An arginine on a helix is the landmark of this site: the target offers its positive charge beside a strand edge and a proline-rich loop, and the binder meets it with acidic side chains. The target is a 2Fe-2S ferredoxin-type domain-containing protein from Actinomycetes, a member of a family that typically carries electrons on an iron-sulfur cluster. The binder is a nanobody. Structures and outcomes alike are computed, not measured; each mutant is judged by its predicted interface.

Target sequence: MPRFRLRRPEPAPAASSEGRFEVELRRSGRTVAVPPGVTVLDAIRARGVEIESMCRSGICGSCQTRVLAGRVEHRDGFLTEEERERFMTPCVSRAPAGERIVLDL

Starting nanobody: QVQLVESGGGLVQAGGSLRLSCAASGSISDFDFMGWYRQAPGKQRELVAAILSNGIIIYADSVKGRFTLSRDNAKNTVYLQMNSLKPEDTAVYYCNVDIDEEYWGQGTQVTVSS

A model of the two together, with the target as the first chain:
Amino acid sequence: MPRFRLRRPEPAPAASSEGRFEVELRRSGRTVAVPPGVTVLDAIRARGVEIESMCRSGICGSCQTRVLAGRVEHRDGFLTEEERERFMTPCVSRAPAGERIVLDL
Amino acid sequence: QVQLVESGGGLVQAGGSLRLSCAASGSISDFDFMGWYRQAPGKQRELVAAILSNGIIIYADSVKGRFTLSRDNAKNTVYLQMNSLKPEDTAVYYCNVDIDEEYWGQGTQVTVSS
Repeated sequence: MPRFRLRRPEPAPAASSEGRFEVELRRSGRTVAVPPGVTVLDAIRARGVEIESMCRSGICGSCQTRVLAGRVEHRDGFLTEEERERFMTPCVSRAPAGERIVLDL
Repeated sequence: QVQLVESGGGLVQAGGSLRLSCAASGSISDFDFMGWYRQAPGKQRELVAAILSNGIIIYADSVKGRFTLSRDNAKNTVYLQMNSLKPEDTAVYYCNVDIDEEYWGQGTQVTVSS
């Protein structure tokens, strides 16, 4: 019997705990910088790559994106632990400073 | 290859205004990010305002409605208009531009007295 998993978001770190990282967009062939305070979603969309986003809060999964490589710091309230092995939510989730993640976009 | 020069900081009374400028010496026509961060003593650097390559502007919640980010492409210059200043806005303000790599200015002090 599957159990409903309650996942409380970890307390958000102070706004200044974020670092700059890079996102490679595999299909577009472009790498985009994501500075502290800017979401992956906004950074990607600023370069003209379309991605769905309804809630922007990490609870609906509409921005769910396949991760091809790199480490992700998951901050969503939607993806299961199994899904997090392959997906991330650019609207709220990030990568460690200096990391380079690769998205199927 | 890009050098950033901030100006416009200084001492101002609470409720006053300042306008910061960040002039770039190179081309900034194809950028991921242009904006301002600030760092108060004993605190980590935080985003104040940023303009993205598509023209969307993002502000920190603490400055919304008081600060305005704008850009003059012809002069390669980014401006931060700071109105209704509060003592908690006291910090060193840094210009940041990201074009293939990140570039930082040297910082300009803003001090808001009560």

Numbering is sequential along each chain, not an antibody scheme. The landmark is the target's Arg47. In the starting model, the binder's Asp30 and Asp32 in CDR1 form salt bridges with it, while Phe33 packs on Pro35 and Val38 of the target loop. In CDR2, Leu52 lies against Asp42 and Ala46 on the target helix. In CDR3, Asp98 pairs with the target's Arg20. Each mutant below is compared with the working design of the moment.

## I56L

Ile56 sits in CDR2, near the target helix, but makes no steady contact with the target. The mutation keeps the side chain greasy and equal in size, but branches it differently.

It would seem that I56L leaves predicted affinity for the target higher, and it joins the working design. Leu56 now packs on the target's Asp42, although the binder's Ser53 gives up its packing on Arg47. The likely gain is one of shape, since leucine and isoleucine are about equally hydrophobic.

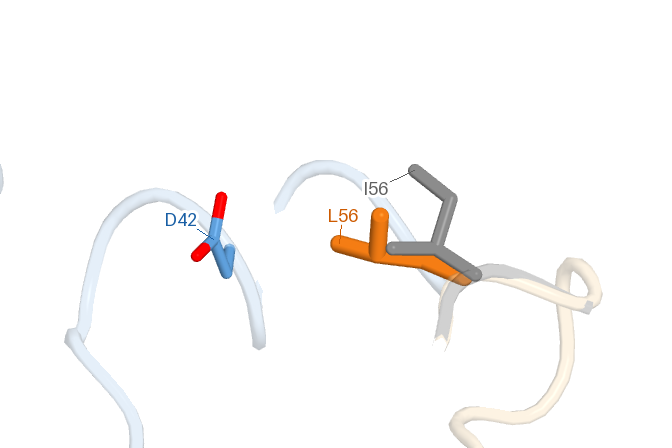
Close-up of I56L, with the old side chain in gray, the new one in orange and the target's Asp42 in blue. Throughout, dashed lines are the polar contacts of just the one model drawn; some don't hold up in repeat predictions, and the text doesn't count them.

## F33V

Phe33, in CDR1, packs on the target's Pro35. Valine is also hydrophobic, but much smaller and without a ring.

The predicted change in binding for F33V is a large decrease, so Phe33 stays. The model no longer settles on a reliable placement, and no new contacts can be read from it. Valine probably leaves too little surface to cover the proline.

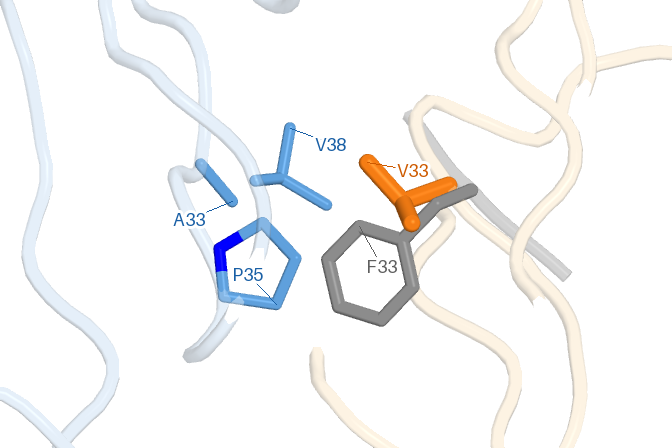
Close-up of F33V, laid onto the earlier design's pose, with the target's Ala33, Pro35 and Val38.

## D32L

Asp32 is the busiest residue of CDR1. It packs on the target's Val32 and Ala33, hydrogen-bonds through its side chain to the backbone of Ala33, and forms a salt bridge with Arg47. Leucine is of similar reach but uncharged.

Following D32L, the modelled complex with the target is less stable, and the mutation is dropped. Leu32 merely packs on Arg47. Elsewhere, Phe33 gains packing on Val38, but Asp30 loses its salt bridge with Arg47, Phe31 its backbone hydrogen bond to the same residue, and Leu52 its packing on Val38. A greasy side chain cannot replace the charge pairing with Arg47, which is the likely cost.

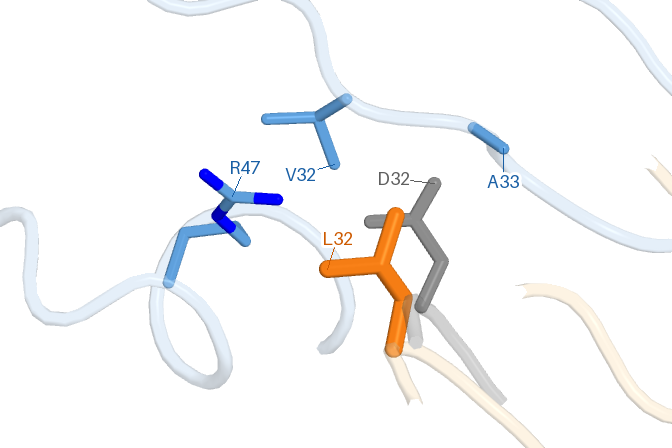
Close-up of D32L, with the target's Val32, Ala33 and Arg47.

## F33R

Position 33 again, where Phe33 packs on the target's Pro35. Arginine is long enough to reach the loop, but brings a positive charge and no aromatic ring.

Our calculations indicate that F33R strongly disfavors complex formation with the target; the working design is unchanged. The model gives no dependable pose, so its contacts remain unknown. A charged group is probably a poor match for a spot that phenylalanine fills with hydrophobic surface.

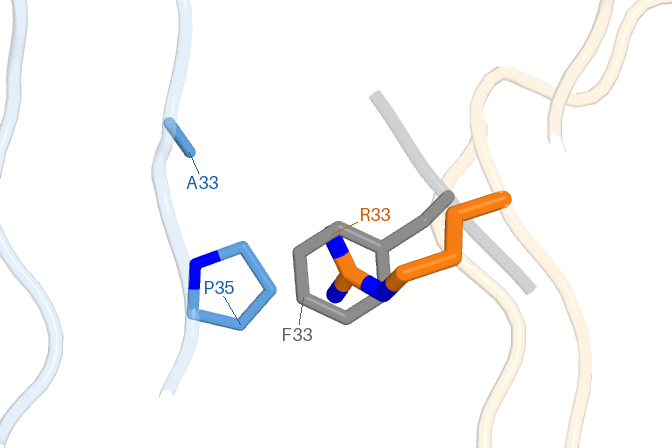
Close-up of F33R, with the target's Ala33 and Pro35.

## S53T

Ser53, in CDR2, hydrogen-bonds through its side chain to the backbone of the target's Ala46. Threonine keeps the hydroxyl and adds a methyl group.

With S53T, predicted binding deteriorates versus the working design, which keeps its serine. Thr53 makes only marginal contact with Ala46 and Arg47, and the hydrogen bond is gone. The added bulk may keep the hydroxyl from settling where serine's did.

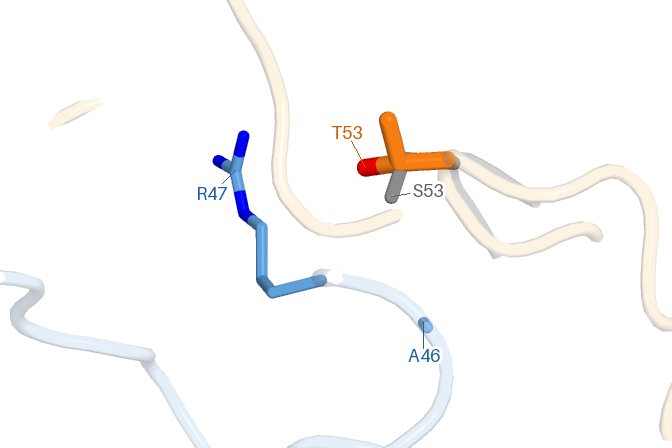
Close-up of S53T, with the target's Ala46 and Arg47.

## F33Y

Phe33 still packs on the target's Pro35. Tyrosine keeps the aromatic ring and adds a hydroxyl.

If the binder is given F33Y, it will likely bind the target better, and the mutation is carried forward. Tyr33 packs on Ala33 as well as Pro35. Keeping the ring while enlarging the side chain plausibly accounts for the wider contact.

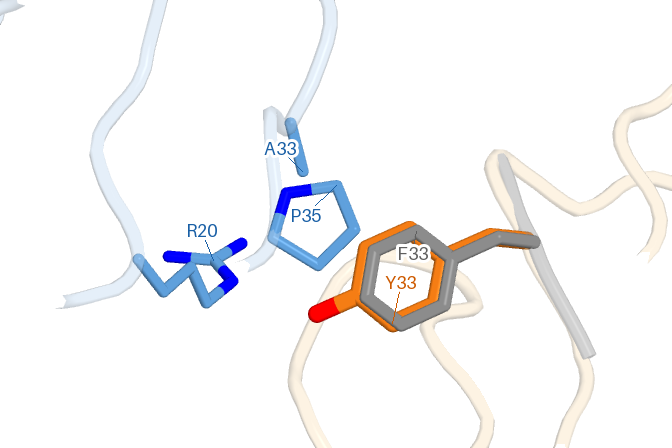
Close-up of F33Y, with the target's Arg20, Ala33 and Pro35.

## F31V

Phe31, in CDR1, contributes a hydrogen bond from its backbone to the target's Arg47; its side chain has no listed contact. Valine shortens that side chain and removes the ring.

It would seem that F31V leaves predicted affinity for the target lower, and Phe31 is retained. Val31 has no steady target contact. Its neighbors suffer too: Asp30 loses its salt bridge with Arg47, and Asp32 loses its packing on Val32 and its hydrogen bond to the backbone of Ala33. The bulky ring may help hold the loop in shape, an indirect role inferred from these losses.

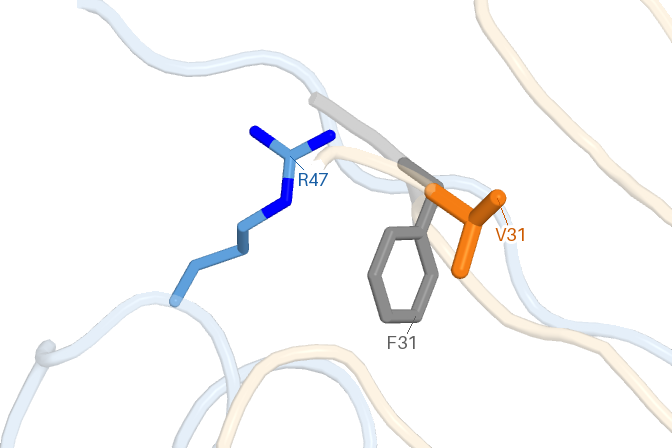
Close-up of F31V, with the target's Arg47.

## D100G

Asp100 lies in CDR3 and has no steady contact with the target. Glycine removes the whole side chain, charge included.

The predicted change in binding for D100G is an increase, and glycine enters the working design. Gly100 only grazes the target's Arg20 and Glu22, so the contacts explain little of the gain. Removing a negative charge from the neighborhood of Glu22 is one possible reason.

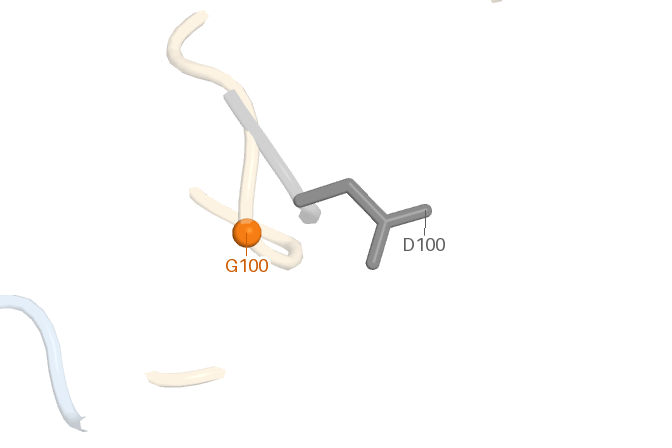
Close-up of D100G; no target residue is close enough to be drawn.

## E102S

Glu102, in CDR3, packs on the target's Arg20. Serine is shorter and neutral.

Following E102S, the modelled complex with the target is about equally stable, so the mutation is not adopted. Ser102 has only slight contact with Arg20, while Gly100 gains a backbone hydrogen bond to that arginine. The new bond may offset the lost packing.

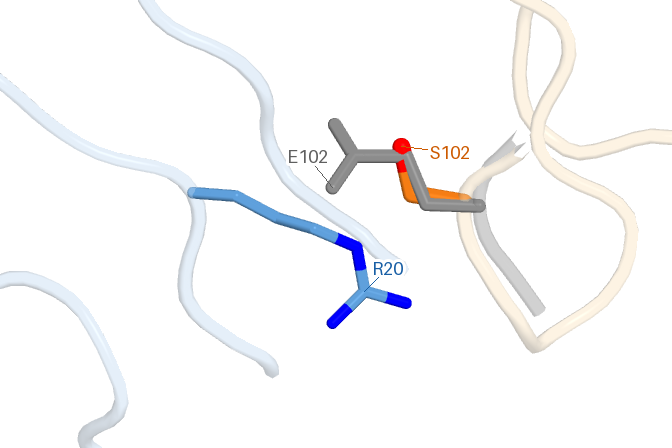
Close-up of E102S, with the target's Arg20.

## I99V

Ile99, also in CDR3, makes no steady contact with the target. Valine is the same kind of side chain, slightly smaller.

Our calculations indicate that I99V is roughly neutral toward complex formation with the target, and isoleucine stays. Val99 has no steady contact either, which fits a small change away from the interface.

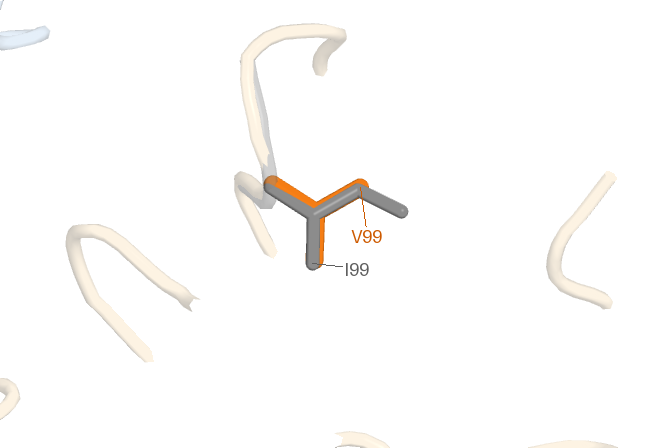
Close-up of I99V; no target residue is close enough to be drawn.

## L52I

Leu52, in CDR2, packs on the target's Val38, Asp42 and Ala46, bridging loop and helix. Isoleucine has the same size and greasiness, with its branch closer to the backbone.

With L52I, predicted binding deteriorates sharply versus the working design, which keeps leucine. No trustworthy pose emerges. Since size and hydrophobicity barely change, side-chain shape is the likely problem.

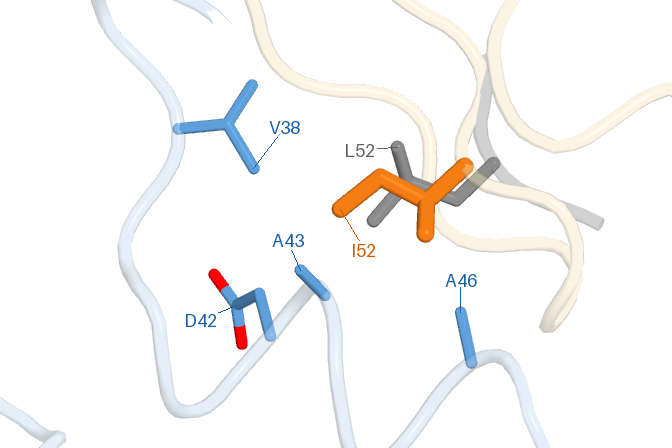
Close-up of L52I, laid onto the earlier design's pose, with the target's Val38, Asp42, Ala43 and Ala46.

## D32N

Asp32 still has its packing on the target's Val32 and Ala33, its hydrogen bond to the backbone of Ala33 and its salt bridge with Arg47. Asparagine has nearly the same shape, but no charge.

If the binder is given D32N, it will likely bind the target far worse, and the mutation is rejected. The model finds no reliable placement. Loss of the negative charge facing Arg47 is the natural suspect, though it does not explain why this close mimic fares so badly.

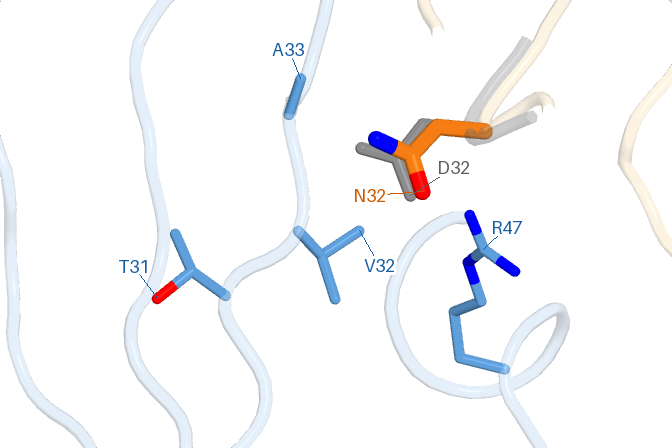
Close-up of D32N, laid onto the earlier design's pose, with the target's Thr31, Val32, Ala33 and Arg47.

## E102Q

Glu102 packs on the target's Arg20. Glutamine keeps the length and drops the charge.

It would seem that E102Q leaves predicted affinity for the target about where it was, and Glu102 remains. Gln102 packs on Arg20 as before, suggesting that the charge matters little here.

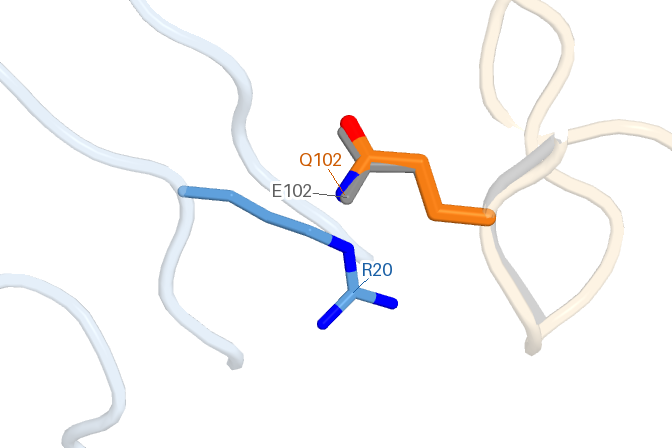
Close-up of E102Q, with the target's Arg20.

## D30R

Asp30, in CDR1, forms a salt bridge with the target's Arg47. Arginine reverses the charge and is much larger.

The predicted change in binding for D30R is a large decrease, so Asp30 stays. No dependable pose is available. Placing a positive charge opposite Arg47 probably swaps attraction for repulsion.

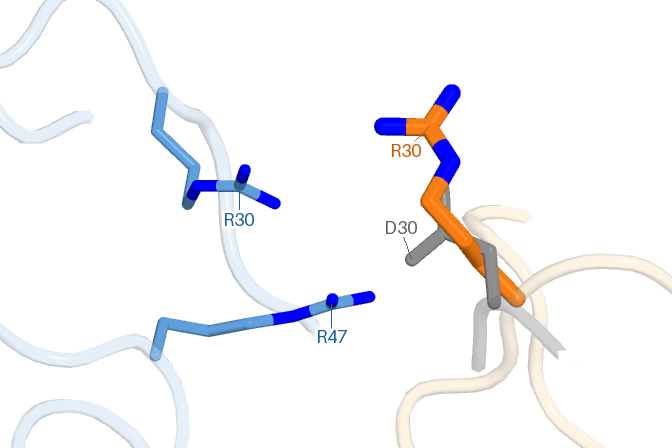
Close-up of D30R, laid onto the earlier design's pose, with the target's Arg30 and Arg47.

## Y33M

Tyr33 packs on the target's Ala33 and Pro35. Methionine is long and hydrophobic, but flexible and not aromatic.

Following Y33M, the modelled complex with the target is far less stable, and tyrosine is kept. The prediction yields no pose worth reading. Hydrophobic length alone seems insufficient; the flat, rigid ring is probably what counts.

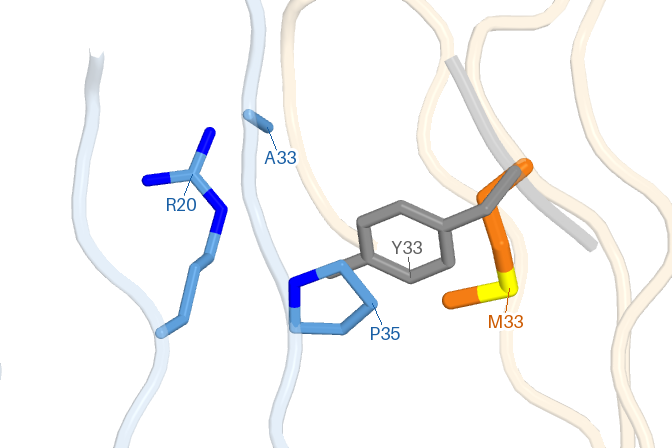
Close-up of Y33M, laid onto the earlier design's pose, with the target's Arg20, Ala33 and Pro35.

## D32F

Asp32 holds the same packing, hydrogen bond and salt bridge as before. Phenylalanine is larger, aromatic and uncharged.

Our calculations indicate that D32F strongly disfavors complex formation with the target, and Asp32 stays. Again the model commits to no pose. A bulky neutral ring cannot supply the charge that Arg47 pairs with.

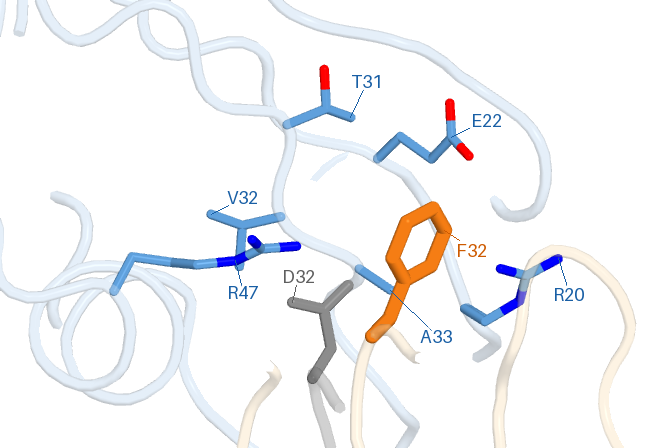
Close-up of D32F, with the target's Arg20, Glu22, Thr31, Val32, Ala33 and Arg47.

## The final design

The best design carries I56L, F33Y and D100G, and is predicted to bind far better than the starting nanobody.

Final nanobody: QVQLVESGGGLVQAGGSLRLSCAASGSISDFDYMGWYRQAPGKQRELVAAILSNGLIIYADSVKGRFTLSRDNAKNTVYLQMNSLKPEDTAVYYCNVDIGEEYWGQGTQVTVSS

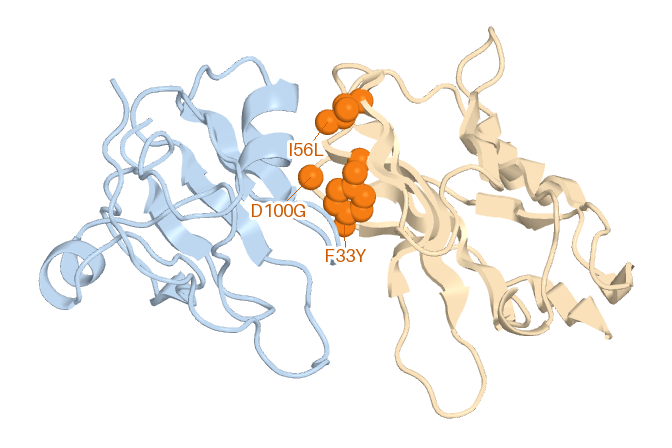
The whole final complex, target in pale blue and binder in pale orange, with the side chains that differ from the start shown as orange spheres.

## What this target wants from a binder

The predictions favor a negatively charged CDR1 facing the target's Arg47. Aspartate at 32 outperforms leucine, asparagine and phenylalanine, and at 30 a positive charge is to be avoided. Position 31 favors phenylalanine over valine, perhaps to support the loop.

Position 33 calls for an aromatic ring against Pro35, with tyrosine ahead of phenylalanine; valine, methionine and arginine all fare far worse. In CDR2, shape matters: leucine suits positions 52 and 56 better than isoleucine, and the small serine at 53 suits Ala46 better than threonine.

CDR3 is more forgiving where it was tested. Position 102 tolerates serine or glutamine, and 99 accepts valine. Glycine is preferred to aspartate at 100, for reasons the contacts leave open. The salt bridge from Asp98 to the target's Arg20 looks worth keeping, but no mutant tests it.